The site on this bacterial HMA (heavy-metal-associated) domain posed a mixed chemical problem. Cysteine, histidine and serine made one part of it polarizable and able to hydrogen bond, glutamates made another acidic, and glycines in the loops offered little beyond backbone. A 92-residue helical minibinder had to accommodate these differing surfaces together.

Target sequence: MIEKTFSVEGMSCGHCKAAVEGELGKLPGVERSNADFETGIVEVRYDEGRVGPEDLKGAIEEAGYEVKA

Starting binder sequence: SEEEEAERLLEGLPPDLAAHMRQIHRDVRRLAESEVSERIRRLYRKRIVNAFRAAREEGISDEEFLEFARELFRRREWMLEIIDRAYEEFLQ

In silico complex, binder last:
């Protein structure tokens, strides 16, 4: 298990947090996540053998938010 | 002003939903139509789907929220198209 953080634009409320965490939770190998809309930081703990950073970025974007490169 | 019009509409929403829609409105105001790629359309469609979901949880009818969203973004035809697509997706 490793942890990665993403800087994400456009999150502003608890609904944003729930949407992001919900999409990340659909990925196999994601143990937990925390989307902090006050800072724009999304933290993810995941199994790097089952899911990669591009999959995580994809889930965040599926929730409707842009990951800064 | 557009910002004052938007704020009057947003005052009628539950605070968390209002914050969500306010952020979308601010972000949309910063985009010229020429900057609205398919990627941007997809991102904003998902943000609006999330808004429909949140509105339903707050007890606002789907149709009432649709009318609200269209009024809020009435000045931008490309957003109206996105709202319609989001509504279709939300109902599936």
């Amino acid at each position: 298990m490793i942890e990665k953080t993403f800087s994400v634009e456009g999150m502003s409320c608890g609904h944003c947090k729930a949407a992001v965490e919900g999409e990340l939770g659909k990925l196999p190998g994601v143990e937990r996540s925390n989307a902090d809309f006050e800072t724009g930081i999304v933290e993810v703990r995941y199994d790097e053998g089952r899911v990669g950073p591009e999959d995580l970025k994809g889930a965040i974007e599926e929730a409707g938010y842009e990951v800064k490169a | 002003s557009e910002e004052e019009e938007a704020e009057r509409l947003l005052e009628g929403l539950p605070p968390d939903l209002a914050a969500h829609m306010r952020q979308i409105h601010r972000d949309v105001r910063r985009l010229a139509e020429s900057e609205v790629s398919e990627r941007i359309r997809r991102l904003y469609r998902k943000r609006i789907v999330n808004a429909f979901r949140a509105a339903r949880e707050e007890g606002i009818s789907d149709e009432e929220f649709l009318e609200f969203a269209r009024e809020l973004f009435r000045r931008r035809e490309w957003m109206l198209e996105i709202i319609d697509r989001a509504y279709e997706e939300f109902l599936q």

All structures and effects on binding described here came from a structure prediction model, and are plausible estimates rather than measurements. Each step made one or more replacements in the template, meaning the best design up to that point, and was compared with it. The starting binder had no reliable placement on the target.

The first step, A54G in binder helix 3, left predicted binding essentially unchanged. The model could not place the binder with confidence either with or without the alanine methyl group, so there were no contacts to interpret. Ala54 was kept.

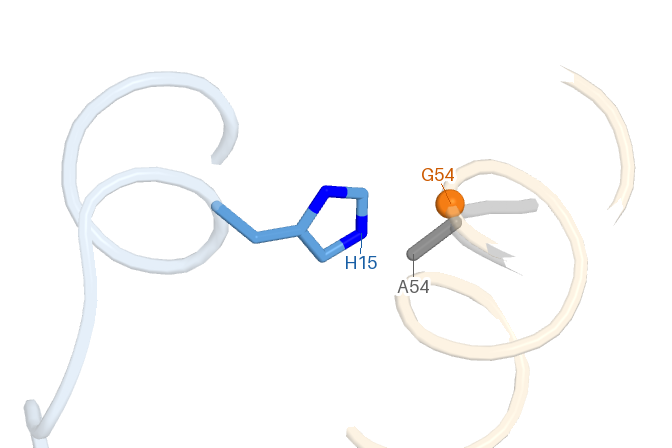
A54G is shown with target His15; in the close-ups, the old side chain is gray, the new one orange and the target's residues blue. Only one of the repeated predictions is pictured each time, with dashes for its possible hydrogen bonds; only those that persist from model to model count as bonds in the text.

K46Y, also in helix 3, ranked lower. It exchanged a flexible, positively charged side chain for a neutral aromatic one. Neither design had a dependable pose, so contacts could not explain the difference, and Lys46 stayed.

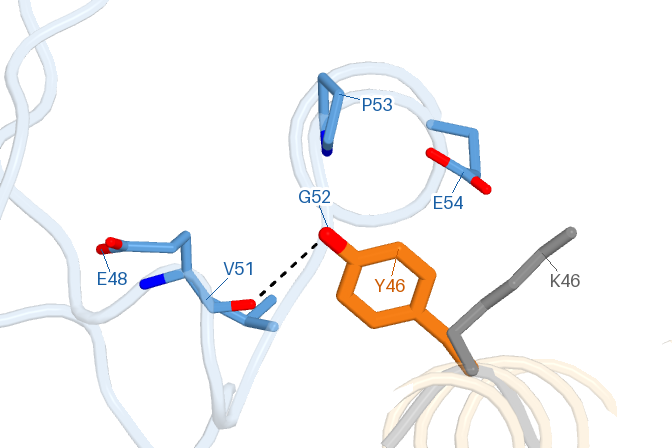
K46Y is shown with the old binder laid onto the new pose, alongside target Glu48, Val51, Gly52, Pro53 and Glu54.

H20M, in helix 2, produced a large predicted gain. The previously unplaced binder now adopted a defined pose, with Met20 resting against target Cys13, His15 and Cys16. Methionine is unbranched and flexible, and its polarizable thioether is a good partner for cysteine sulfur and histidine rings. It probably fitted this cluster in a way that the rigid, more polar imidazole could not. This design became the template.

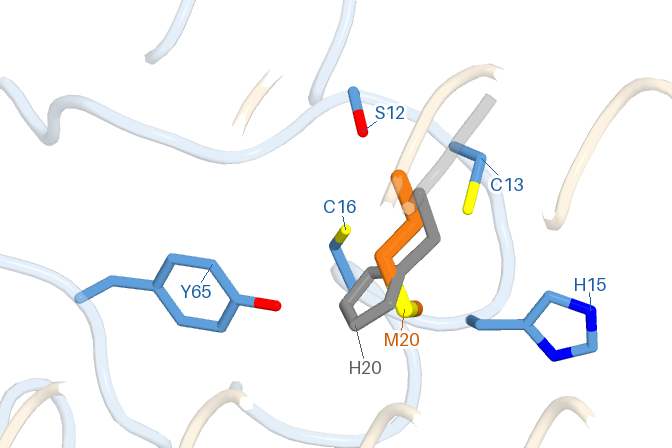
H20M is shown with target Ser12, Cys13, His15, Cys16 and Tyr65.

With D16I/Q23Y/R42N, predicted affinity decreased sharply. In the template, Asp16 of helix 2 lay against target Cys13, Gln23 of the same helix met target Gly10 and Ser12, and Arg42 of helix 3 grazed target Glu62. The variant could no longer be placed reliably. It had lost an acid, gained a bulky ring beside a target loop and given up a positive charge near a glutamate, and this step could not separate those effects.

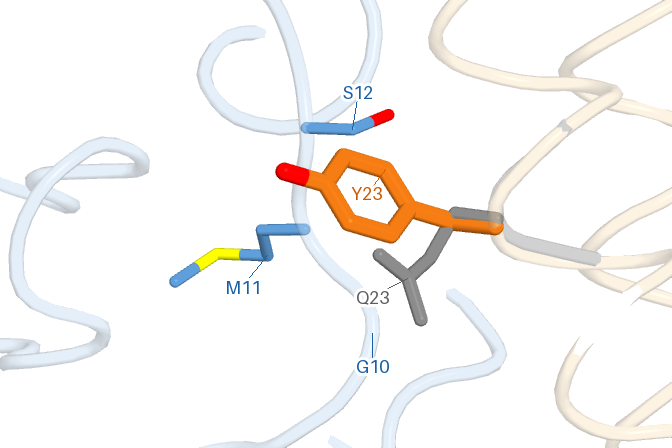
Q23Y is shown with the variant laid onto the earlier design's pose, beside target Gly10, Met11 and Ser12.

R85E ranked about level with the template. This position in binder helix 5 made no lasting contact with the target as either arginine or glutamate, which presumably explained why even a charge reversal mattered so little. The replacement was not adopted.

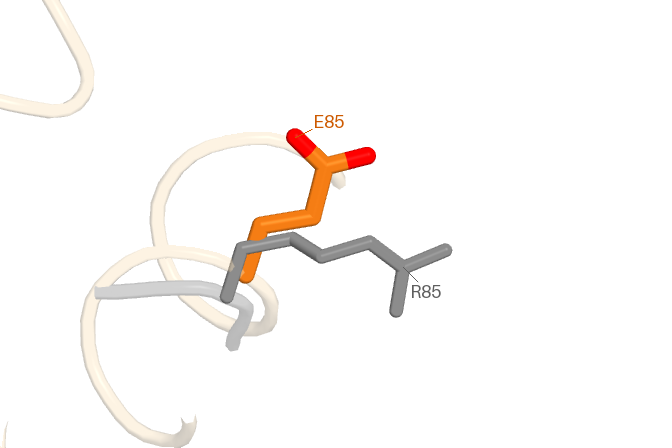
R85E is shown alone, with no target residue close enough to be drawn.

A19G/L43K/E57D came out behind in the prediction. Binder Ala19, in helix 2, had formed a backbone hydrogen bond to target Ser12, whereas Gly19 only brushed that residue, and binder Gln23 also lost its packing there. In helix 3, Leu43 had lain on target Glu61 and Gly64; Lys43 instead lay against Glu66 and formed a salt bridge with it. The shorter Asp57 gave up the faint contact of Glu57 with target His15. The new ion pair evidently did not make up for the rest, perhaps because exposed salt bridges compete with water and glycine tends to loosen a helix. No one replacement could be blamed, and all were discarded.

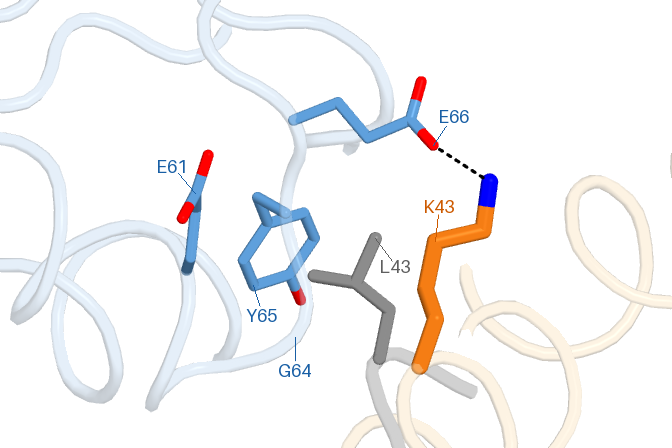
L43K is shown with target Glu61, Gly64, Tyr65 and Glu66.

A19F caused a large predicted loss. The template's backbone hydrogen bond from Ala19 to target Ser12 gave way to a complex with no dependable pose. Such a bond requires the binder's main chain to approach closely, and a phenyl ring probably needed more room than that approach allowed.

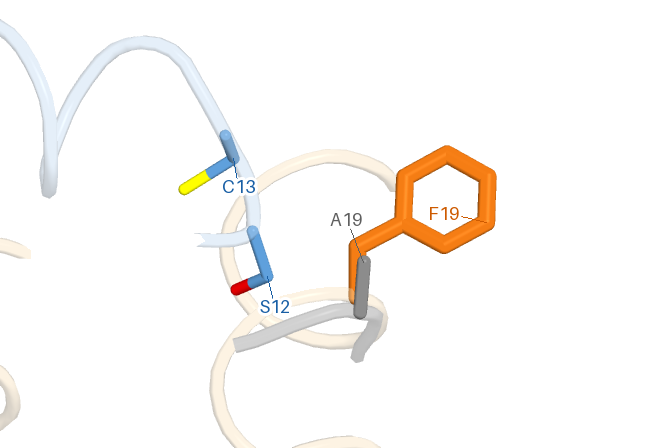
A19F is shown with target Ser12 and Cys13.

Predicted binding was greatly reduced by D16L. Asp16 had sat against target Cys13, and with leucine the binder's placement became uncertain. A hydrophobic residue might seem a natural neighbor for cysteine, but the result suggested that the aspartate's compact shape or its charge mattered. Aspartate can also stabilize the first turn of a helix, so part of the effect may have arisen within the binder.

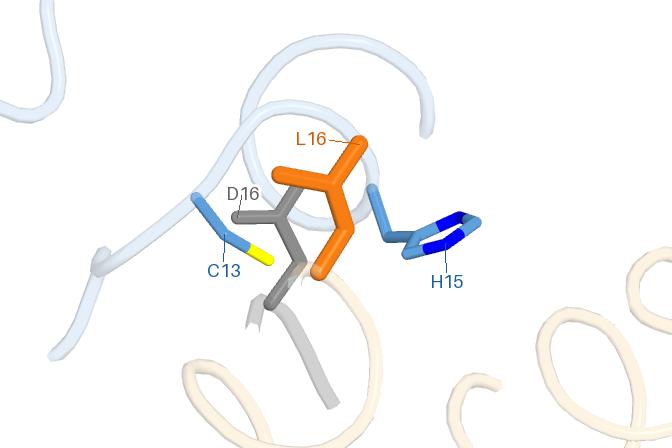
D16L is shown with target Cys13 and His15.

D16L/A19I/R39N ranked far lower. In the template, Asp16 and Ala19 met target Cys13 and Ser12, while Arg39 of helix 3 formed salt bridges with target Glu61 and Glu66. The variant had no trustworthy pose. A short, neutral asparagine could not supply those ion pairs, but D16L alone had already been enough for a large loss, so the costs of the other replacements remained unknown.

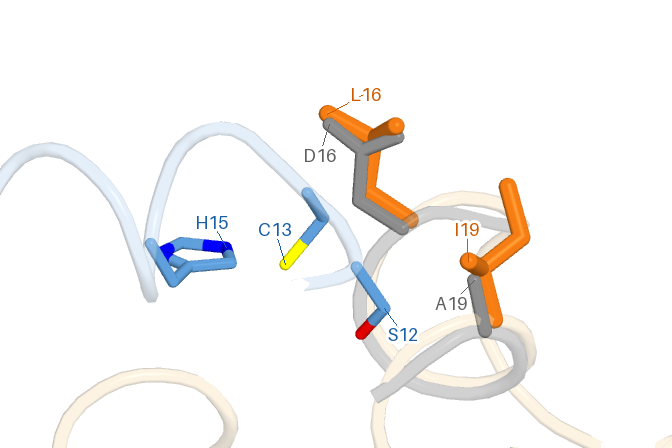
A19I and D16L are shown with target Ser12, Cys13 and His15.

E58T, in helix 3, gave a predicted loss. Glu58 had both hydrogen bonded to target His15 and packed against it, whereas Thr58 kept no persistent contact with the target. Threonine was probably too short to reach the imidazole, and it lacked the carboxylate that pairs well with a histidine NH. Binder Arg39 gained packing against target Glu66, apparently too little to compensate, and Glu58 was retained.

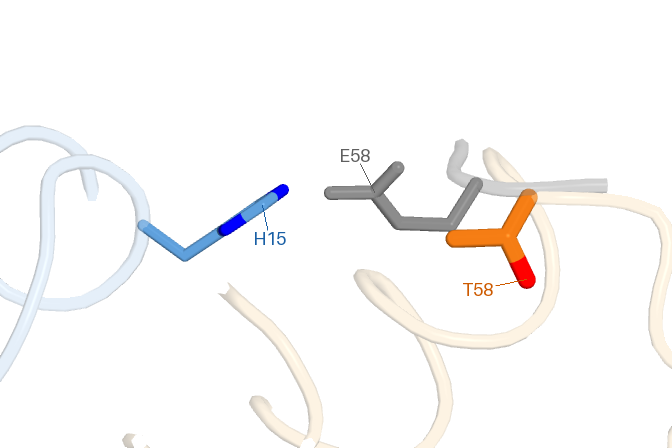
E58T is shown with target His15.

D16V came out far behind in the prediction. The contact of Asp16 with target Cys13 again gave way to an uncertain pose. Valine is smaller than leucine, so excess bulk alone was an unlikely explanation, and the loss of the carboxylate was common to both.

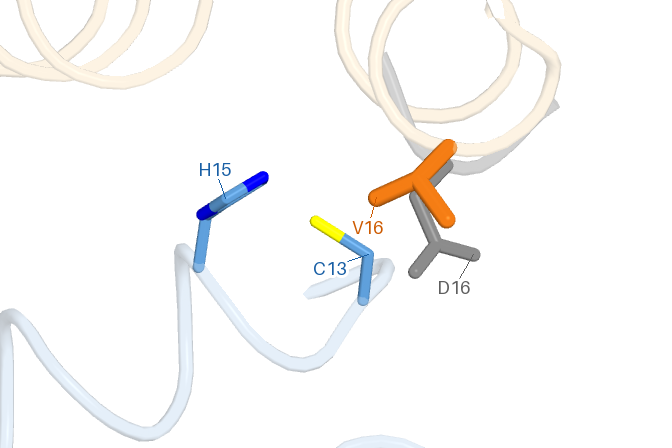
D16V is shown with target Cys13 and His15.

For A19W, predicted affinity decreased steeply. Where Ala19 had held its backbone within hydrogen-bonding distance of target Ser12, the tryptophan variant could not be positioned with confidence. This agreed with the phenylalanine result and supported the inference that the position had little space to spare.

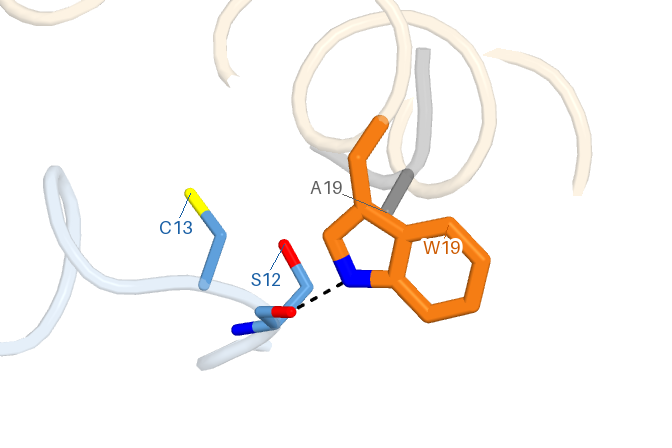
A19W is shown with target Ser12 and Cys13.

E57F made no appreciable difference to predicted binding. Glu57 had only skimmed target His15, while Phe57 packed against it, and binder Leu43 gained contact with target Tyr65. The position could therefore accommodate an aromatic ring, but the added contact brought no evident benefit. The template was left as it was.

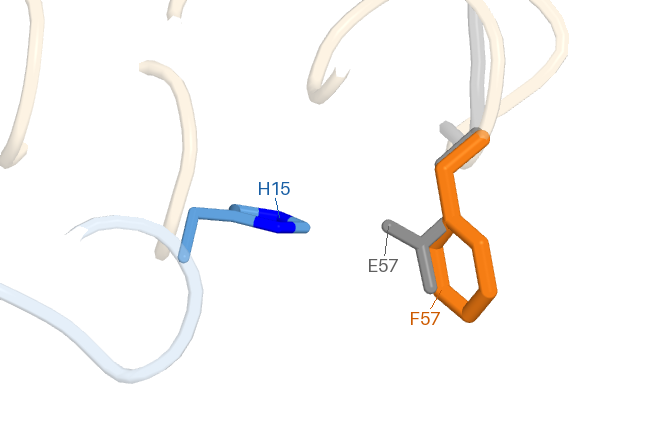
E57F is shown with target His15.

M20Y led to a large predicted loss. Met20 had nestled against target Cys13, His15 and Cys16, and with tyrosine the defined pose disappeared. Both ring-bearing residues seen at this position, histidine and tyrosine, thus left the binder unplaced, suggesting that the cluster suited a slender side chain able to bend around it.

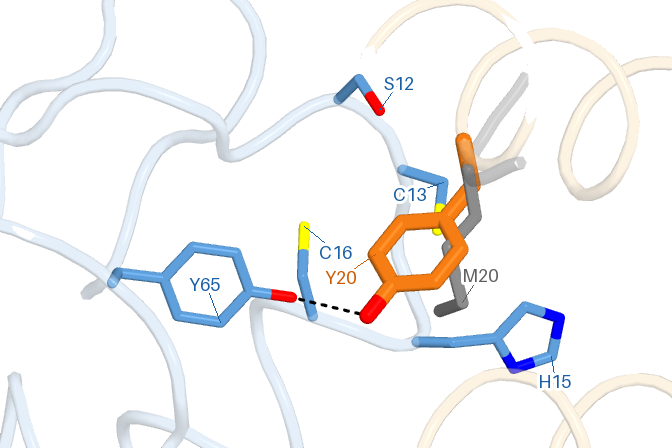
M20Y is shown with target Ser12, Cys13, His15, Cys16 and Tyr65.

D16H ranked much lower than the template. Histidine did not preserve the pose in which Asp16 met target Cys13, despite being polar and able to hydrogen bond. Taken with leucine and valine, this pointed to a preference for a short acidic side chain, although the packing contact alone did not reveal why.

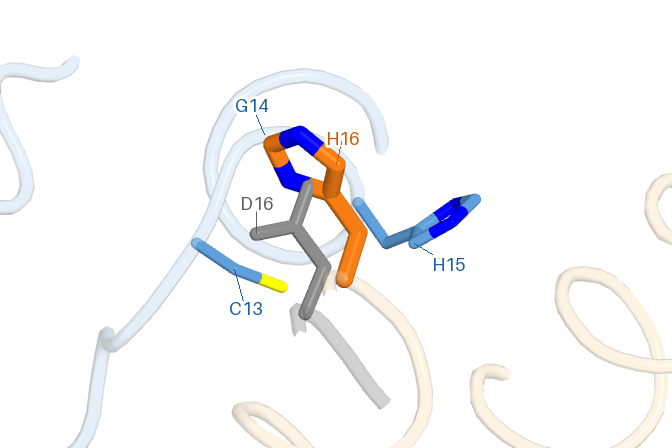
D16H is shown with target Cys13, Gly14 and His15.

Predicted binding was improved by L17I/E57L/I60V. In helix 2, Leu17 had made no regular contact with the target, and Ile17 now lightly touched target His15. Leu57 grazed His15 much as Glu57 had, and position 60, in a binder loop, stayed out of contact as either isoleucine or valine. These small differences did not explain the gain. A more nonpolar rim around the histidine or better packing within the binder may have contributed, but no replacement was isolated. All three entered the template.

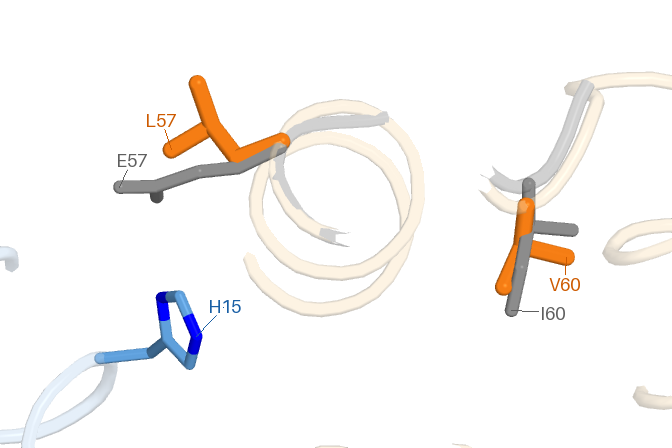
E57L and I60V are shown with target His15.

L57I left the ranking about the same. Ile57 packed against target His15 where Leu57 had made only glancing contact. As with phenylalanine, fuller contact from this position did not translate into a predicted gain, and Leu57 remained.

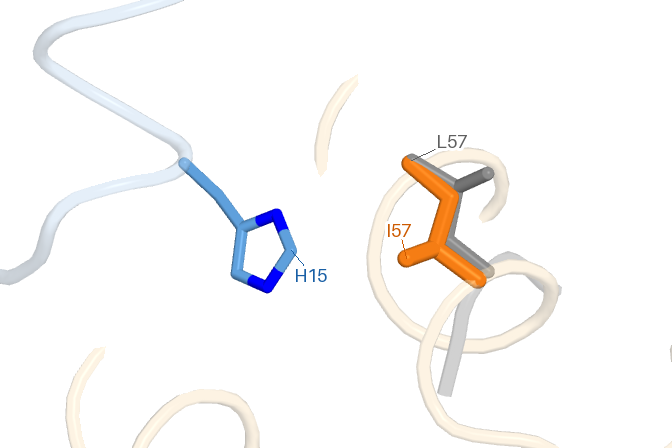
L57I is shown with target His15.

N50G, in helix 3, came out ahead in the prediction. Asn50 had hydrogen bonded to the backbone of target Ala63, and Gly50 had no sustained contact with the target, so the contacts did not account for the result. Removing the side chain may have let the helix settle closer, or avoided the cost of stripping water from an amide. The replacement was carried forward.

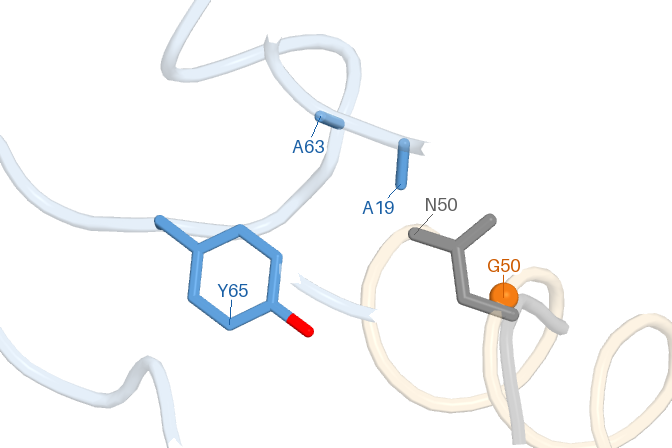
N50G is shown with target Ala19, Ala63 and Tyr65.

The best design overall carried L17I/H20M/N50G/E57L/I60V. It ranked far higher than the starting binder and had a confidently predicted interface.

Final binder sequence: SEEEEAERLLEGLPPDIAAMMRQIHRDVRRLAESEVSERIRRLYRKRIVGAFRAARLEGVSDEEFLEFARELFRRREWMLEIIDRAYEEFLQ

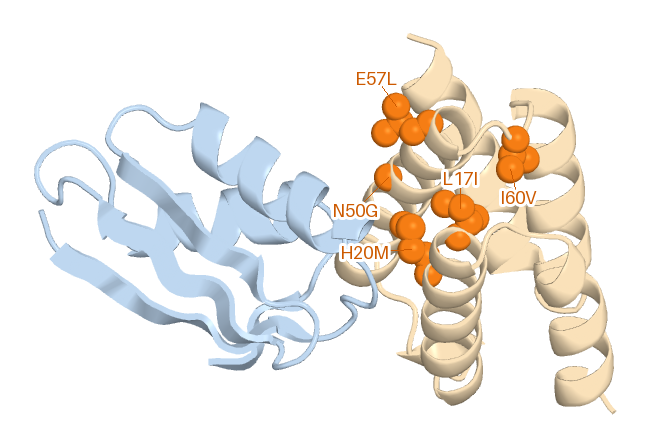
The whole final complex is shown with the target in pale blue, the binder in pale orange and the side chains that differ from the start as orange spheres.

The predictions favored a binder that met the target's cysteine cluster with helix 2. Flexible Met20 against target Cys13, His15 and Cys16 was central, and the short, acidic Asp16 beside Cys13 was preferred to every alternative tried. Position 19 was best left as a small alanine, and Gln23 covered target Gly10 and Ser12. On helix 3, the model favored the long carboxylate side chain of Glu58 for hydrogen bonding to target His15, and glycine over asparagine at position 50. Ala54 and Leu57 also lay against His15, with position 57 tolerating varied side chains.

The acidic part of the target was met by long basic side chains: binder Arg39 paired with target Glu61 and Glu66, and Arg42 and Lys46 paired with Glu62. Binder Leu43 lay across target Glu61, Gly64, Tyr65 and Glu66, while Arg47 packed on Gly10, Gly64 and Tyr65 and hydrogen bonded to the Gly10 backbone. These roles rested mainly on the modelled structure, since none was isolated by a single replacement in a well-placed binder. The predictions argued most clearly against aromatic rings at binder positions 19 and 20, against nonpolar residues or histidine at position 16, and against exchanging Glu58 for a short, neutral threonine.